Student: The target is UMP-CMP kinase from Caligidae: MTEYDVIFVLGAPGAGKGTQSQKIVEKYGFVHLSAGELLREEENNEGSEHCALIKHHMVSGTIVPAMITCALLKKAMLASKTIKRFLIDGFPRNQDNVDAWESSVAPLVNFKYVLFFECEKETSIQRCLSRGASGSGRSDDNAETLERRYVTYINSTKPIIDAYSSMGKVRRVDAPRDVDSVFSDVQKLMESTFEFSKS

The starting binder is a nanobody: EVQLVESGGGLVQAGGSLRLSCAASGFTFSYWHMDWYRQAPGKQRVVVASISTSGNTYYSNSVKGRFTISRDNAKNTVYLQMNSLKPEDTAVYYCAAYQEGGVDYKPTTYWGQGTQVTVSS

Computed backbone of the complex, before any changes:
């Protein structure tokens, strides 16, 4: 029954969790599930019972109900026939997400912990600004927008991480280091948590 | 049409107090985080205080302990109580409504016109 292993991947903007998640997928074969991507895919699915509601919330600028997000995550996990280890990115972001998860998905999975990429505000913002300057120039990577995203993280997401920490369910990674040094710490955590087949 | 209208700005002596108000219309106020930003002459606009839809608050280090943000969802109004004002607090103060958004987590911000606060020494 509970054959699905789940890790939540959380951290401040610019903490490098996307890069690290990709490395985990490449090395250990986890399935990466992005809440935002699942919602976007469902919005474009004309046959979905959720499509109209998702579109309504997007047009009105309101947050999609957490139960829809959880339903999509559950569907994606159940659709995975061979791989039963999941990194869930961008979820939970707030208490509504946690409540919906606990009432719908949590009984079906082995939740391991939050993999928390820890980074101080100023470093987080500077990393995002440097990425925008050298990359595609994302319009939302200016200092004002990034500071505001950090405020949301502090007000909504950090309390969730702290609650999981009080339960012994957080594994912290010091994120402002080079990618390989950060991944070395991630590897230690993964290999202490799971048994992996030797190649 | 979305409107955010600030009031309560003005001239005050150092050590004094002001209370800013921001009346909102044209959107469902209770679904939005409400922020106060400020922009001092020649500087970038920065977040000063924020209150989430759940009532969680954030303050920049420069105002912590002196400023208090609050919201009244029945009146569609957010407030900023500013105490122990310093000349460094002189700026245009902007009310903003913020939502992280749904798909792709793209944020949306509505802005007020701003209200001038001047703190004389």
């Amino acid at each position: 029954m509970t054959e699905y292993d789940v890790i939540f991947v959380l951290g401040a903007p610019g903490a490098g969790k996307g890069t690290q998640s990709q490395k985990i997928v490449e090395k250990y074969g986890f399935v990466h599930l992005s809440a935002g991507e699942l919602l976007r895919e469902e919005e474009n699915n004309e046959g979905s019972e959720h499509c109209a509601l998702i579109k309504h919330h997007m047009v009105s600028g309101t947050i999609v109900p957490a139960m829809i997000t959880c339903a999509l995550l559950k569907k994606a996990m159940l659709a995975s026939k061979t791989i039963k280890r999941f990194l869930i990115d961008g979820f939970p972001r707030n208490q509504d997400n946690v409540d919906a998860w606990e009432s719908s998905v949590a009984p079906l999975v082995n939740f391991k912990y939050v993999l928390f990429f820890e980074c101080e505000k100023e470093t987080s913002i500077q990393r995002c600004l440097s990425r925008g300057a050298s990359g595609s120039g994302r319009s939302d990577d200016n200092a004002e927008t990034l500071e505001r995203r950090y405020v949301t993280y502090i007000n909504s997401t950090k309390p969730i991480i702290d609650a999981y920490s009080s339960m012994g369910k957080v594994r912290r990674v010091d994120a402002p280091r080079d990618v390989d040094s950060v991944f070395s710490d991630v590897q230690k955590l993964m290999e202490s948590t799971f048994e992996f087949s030797k190649s | 049409e979305v409107q955010l209208v600030e009031s309560g700005g003005g001239l005050v002596q150092a050590g004094g107090s002001l209370r800013l108000s921001c009346a909102a219309s044209g959107f469902t106020f209770s679904y939005w985080h409400m922020d106060w930003y400020r922009q001092a002459p020649g500087k970038q606009r920065v977040v000063v205080a924020s209150i989430s839809t759940s009532g969680n608050t954030y303050y920049s280090n420069s105002v912590k302990g002196r400023f208090t943000i609050s919201r009244d969802n029945a009146k569609n109004t957010v407030y900023l109580q500013m105490n122990s004002l310093k000349p460094e607090d002189t700026a245009v103060y902007y009310c903003a409504a913020y939502q992280e958004g749904g798909v792709d987590y793209k944020p949306t911000t509505y802005w007020g016109q701003g209200t001038q606060v001047t703190v004389s020494s």

Where do they meet?

Tutor: On a largely helical surface of the kinase. Numbering sequentially along each chain, without an antibody scheme, binder D35 forms a salt bridge with target R148, and binder R45 with target E144. CDR2 lies against target V151, I154 and N155, while CDR3 reaches L39, R40 and M58. None of these nanobodies has been made or tested, so every structure and binding effect here is a prediction.

Student: What happens with S52A/G101R?

Tutor: Binder S52 in CDR2 only grazes target N155, as G101 in CDR3 does target R93. The mutant outperforms the start in silico and becomes the reference, the design that further changes build on. A52 stays peripheral, while R101 rests against target M58 and G61 and hydrogen-bonds to the M58 backbone, although binder Y31 and Q99 lose contacts nearby. Arginine's reach may help, but neither change is isolated.

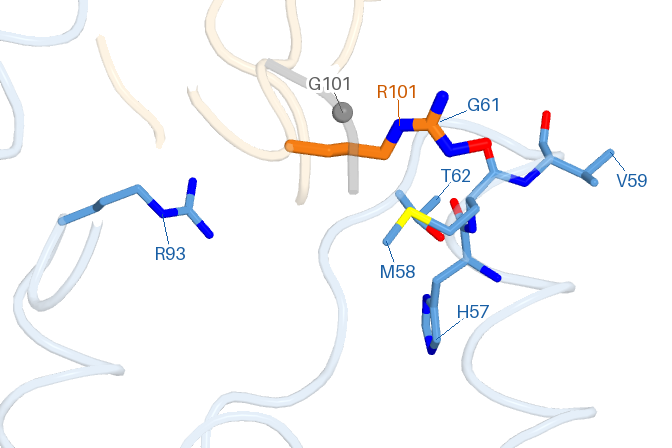
G101R, with the old residue gray, the new one orange, and target residues including M58, G61 and R93 blue. Here and below, any dashes link polar atoms that lie close in one sampled model; the text counts only contacts that most of the models share.

Student: And S50T/Y98L/Y105H?

Tutor: Binder S50 brushes target R148, V151 and N155. Binder Y98 leans on R148, and Y105 touches target R40 and M58 and hydrogen-bonds to E43. This mutant underperforms badly in silico, with no reliable placement on the kinase. Losing two large aromatic side chains could be costly, though S50T may share the blame.

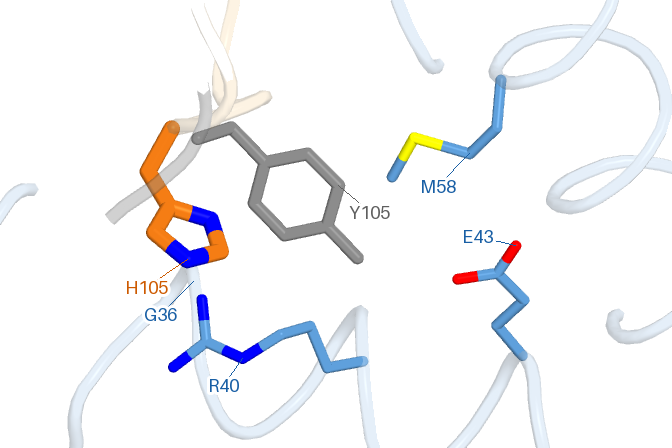
Y105H beside target G36, R40, E43 and M58.

Student: How does Q99W/G102Y compare?

Tutor: In CDR3, Q99 contacts target T62 and G102 hardly reaches target R93. The result is about level with the reference, which stays. W99 meets target M58 and G61, and Y102 settles against A35, G36, L39 and R93, hydrogen-bonding to the G90 backbone. Binder D104, however, loses its salt bridge to target R40, so gains and losses may cancel.

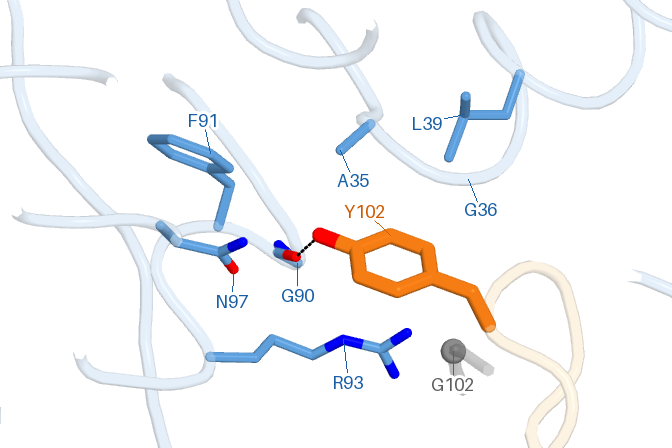
G102Y among target A35, G36, L39, G90 and R93.

Student: What about P107L?

Tutor: This CDR3 proline makes only glancing contact with target D140 and R149. Leucine underperforms it by a wide margin in silico, and no dependable pose emerges. Direct contacts don't explain that; perhaps proline's rigid backbone holds the loop in shape.

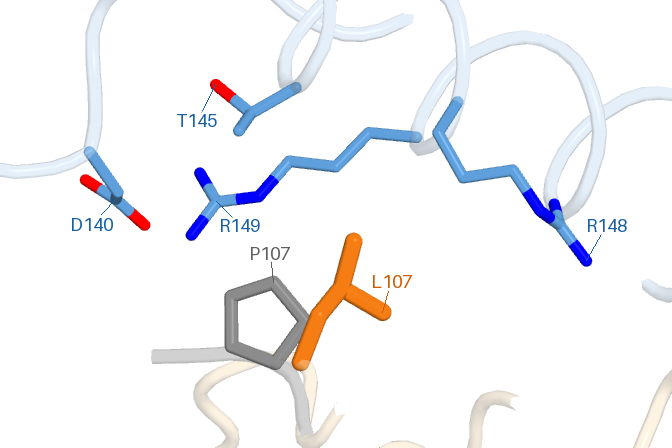
P107L overlaid on the reference pose, near target D140 and R149.

Student: What does R101Y do?

Tutor: It replaces the arginine that touches target M58 and G61 and bonds to the M58 backbone. The mutant underperforms in silico, and its position is uncertain. A stiff ring may reach the target's backbone less easily than a flexible polar side chain.

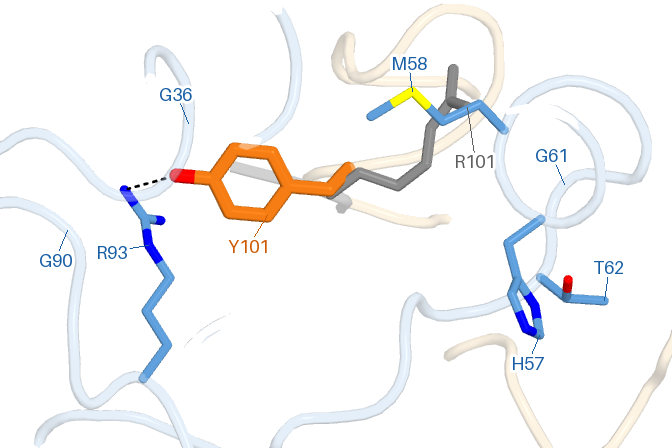
R101Y near target M58, G61 and T62.

Student: And Y31D, in CDR1?

Tutor: In the reference, Y31 has no consistent contact with the kinase. Aspartate outperforms it in silico, so Y31D joins S52A/G101R in the reference. D31 only skims target I63. Elsewhere, binder R101 gains a hydrogen bond to the target's G61 backbone and P107 meets target R149, while D104 loses its packing against target R40. The benefit may be indirect, through how the loops settle.

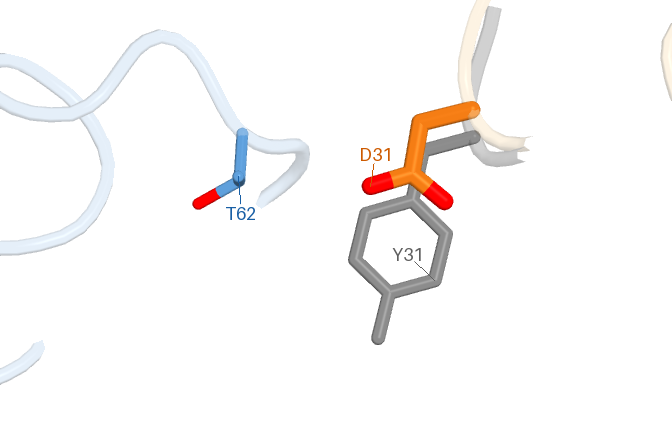
Y31D beside target T62.

Student: How about Y58K?

Tutor: Binder Y58, in CDR2, hydrogen-bonds to target K121 and lies against V151. In silico, lysine underperforms heavily, leaving no trustworthy pose. Removing the ring and bringing a positive charge toward K121 could both hurt.

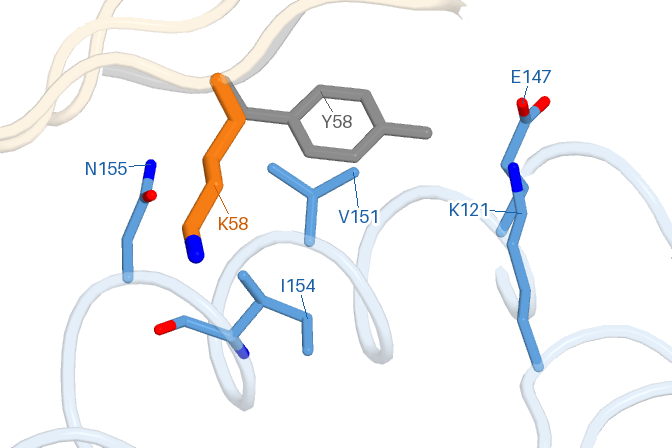
Y58K overlaid on the reference pose, near target K121, V151 and N155.

Student: What comes of S50M/Y98F?

Tutor: Both binder residues engage target R148 in this reference, S50 through a hydrogen bond and Y98 through packing. The pair greatly underperforms in silico and cannot be placed with confidence. Methionine drops a hydroxyl and may crowd the site, but phenylalanine also drops one, and their effects can't be separated.

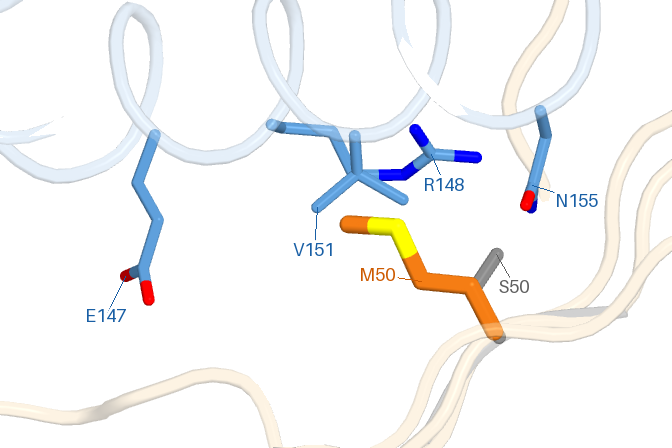
S50M overlaid on the reference pose, near target R148, V151 and N155.

Student: And G102I/Y105D?

Tutor: Binder G102 lightly touches target M58, and Y105 now rests on target R93. The mutant underperforms the reference in silico. It docks differently, with I102 against target D185, K188 and L189, and D105 salt-bridged to K188. These contacts belong to another patch, which suggests that the altered loop suits the original site less well.

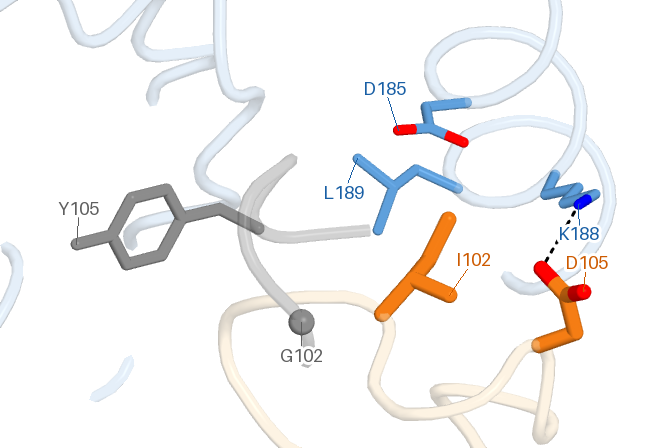
G102I/Y105D near target D185, K188 and L189, with the reference overlaid on the mutant's pose.

Student: What if binder position 58 is acidic, as in Y58E?

Tutor: The tyrosine's partners are again target K121 and V151. Glutamate underperforms severely in silico. The pose shifts, and E58 pairs with target K169 instead of K121, while binder D35, N56 and R101 lose contacts with target R148, N155 and G61, respectively. A complementary charge alone apparently can't replace the tyrosine.

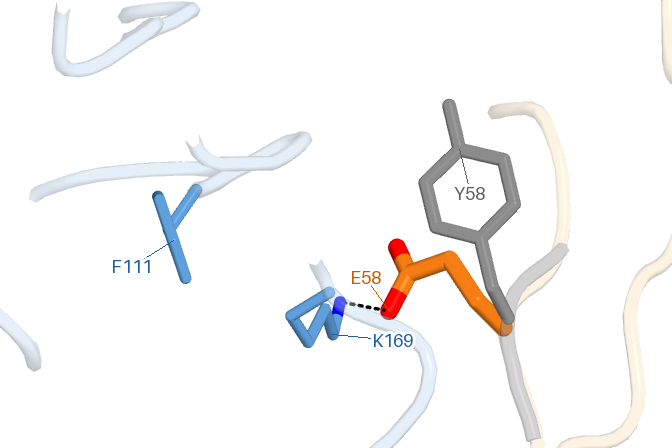
Y58E near target F111 and K169, with the reference overlaid on the mutant's pose.

Student: And Y58R?

Tutor: This replaces the same ring on target V151 and hydroxyl bonded to K121. The mutant strongly underperforms in silico, with no clear docking position. As with lysine, repulsion from K121 is a plausible contributor.

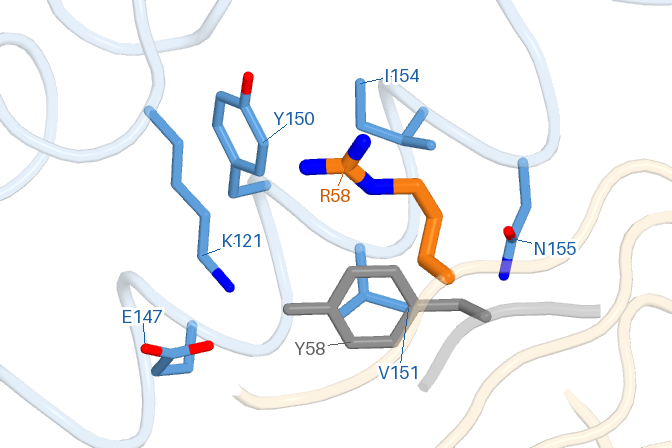
Y58R beside target K121, E147, V151 and I154.

Student: How does S50T/N56V/R101D fare?

Tutor: Each original residue hydrogen-bonds to the target: S50 to R148, N56 to the N155 backbone, and R101 to the G61 backbone. Together the changes underperform by a large margin in silico, and the pose is unresolved. Valine's side chain can't hydrogen-bond, and aspartate can't donate to a backbone carbonyl, so several links may fail at once.

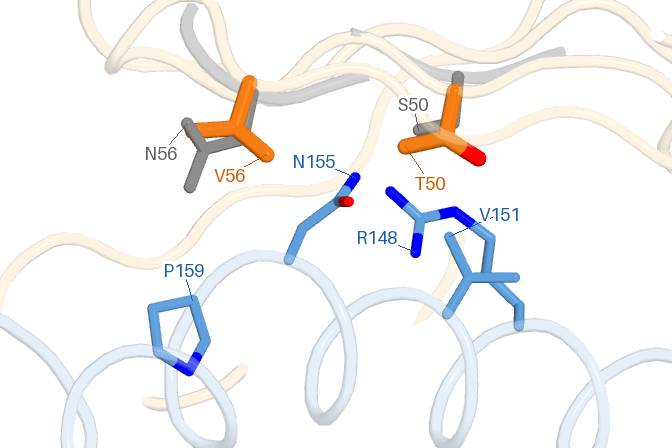
S50T/N56V overlaid on the reference pose, near target R148, V151, N155 and P159.

Student: What about V103I?

Tutor: V103 in CDR3 nestles against target L39, R40 and M58. Isoleucine roughly ties with it in silico, and the reference keeps valine. I103 touches the same residues, so the extra carbon seems tolerated without adding anything.

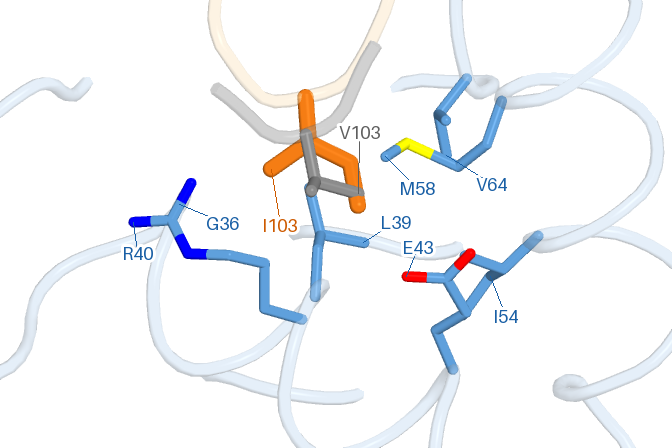
V103I among target L39, R40 and M58.

Student: And Y58F?

Tutor: That keeps the ring lying on target V151 and removes the hydroxyl bonded to K121. In silico, the mutant underperforms by a long way. F58 still touches V151, but the K121 bond is gone. Binder R101 loses its bond to target G61 and V103 leaves target L39 and R40, despite new contacts from binder S50 and Y105. In this reference, the hydroxyl probably helps orient the nanobody.

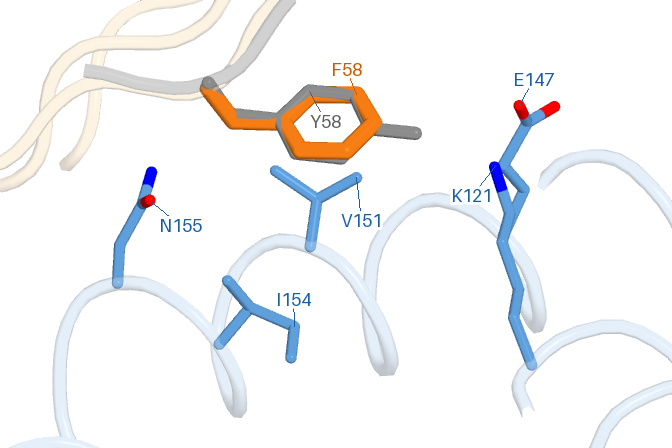
Y58F beside target K121, V151 and N155.

Student: What happens with H33D/Y58T/R101N?

Tutor: H33 in CDR1 sits just within reach of target R148, T152 and S156. Binder Y58 holds target K121 and V151, and R101 bonds to the target's G61 backbone. This mutant outperforms the reference in silico and replaces it. D33 forms a salt bridge with R148, T58 hydrogen-bonds to target N155, and N101 touches target V64 and bonds to its backbone. Binder D104 gains a salt bridge to target R138, while V47, Y105 and P107 of the binder lose some packing.

Another acid beside R148 and a new partner for the hydroxyl at position 58 may make up for the missing tyrosine. Since the changes arrive together, none can be credited alone.

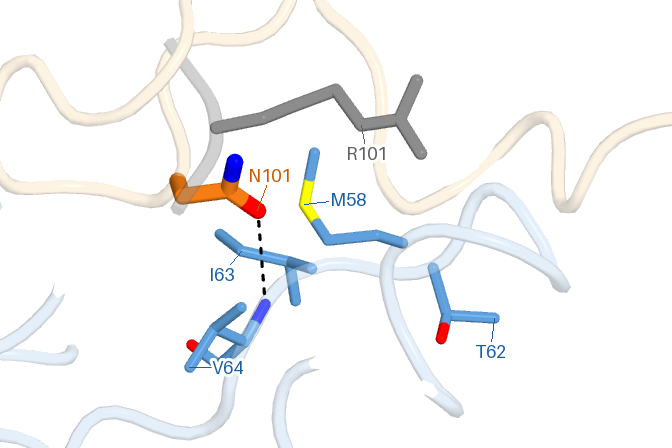
R101N near target M58, T62, I63 and V64, with the previous reference overlaid on the mutant's pose.

Student: Which design comes out best overall?

Tutor: The one carrying Y31D/H33D/S52A/Y58T/G101N relative to the start. It far outperforms the start in silico, although its predicted interface is only moderately confident.

Its sequence is: EVQLVESGGGLVQAGGSLRLSCAASGFTFSDWDMDWYRQAPGKQRVVVASIATSGNTTYSNSVKGRFTISRDNAKNTVYLQMNSLKPEDTAVYYCAAYQENGVDYKPTTYWGQGTQVTVSS

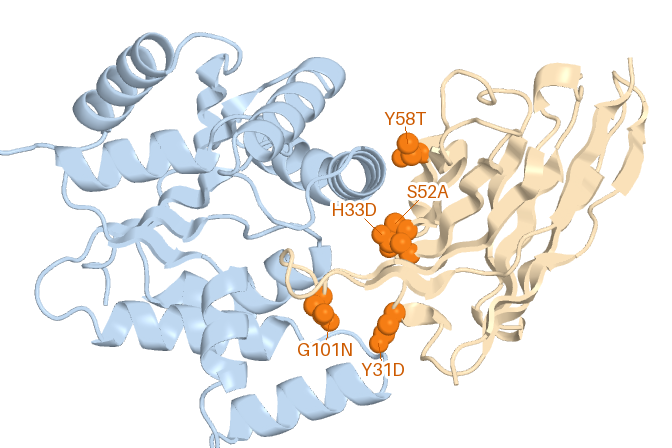
The whole final complex, with the target pale blue, the binder pale orange, and side chains that differ from the start as orange spheres.

Student: So what does this target want from a binder?

Tutor: The predictions favor acids at binder positions 33 and 35 to pair with target R148, with Y98 alongside, and framework Y37, R45 and W111 around target E144. In CDR2 they favor compact residues around target N155: A52 for packing, and N56 and T58 for hydrogen bonds. Position 58 does best with a hydroxyl, from tyrosine or, alongside D33 and N101, from threonine.

In CDR3, the favored pattern is a polar hydrogen-bond donor at 101 facing the target's backbone, valine or isoleucine at 103, tyrosine at 105 against target L39, R40 and I54, and proline at 107. Matched charges complete the modelled interface, with binder E100, D104 and K106 meeting target R93, R138 and E43, respectively.

The predictions disfavor lysine, arginine, glutamate or phenylalanine at binder position 58, tyrosine at 101 and leucine at 107. Replacing S50, N56, Y98 or Y105 also looks risky, though that evidence comes only from combined changes. Extra bulk at 99, 102 or 103 brings no predicted gain in binding.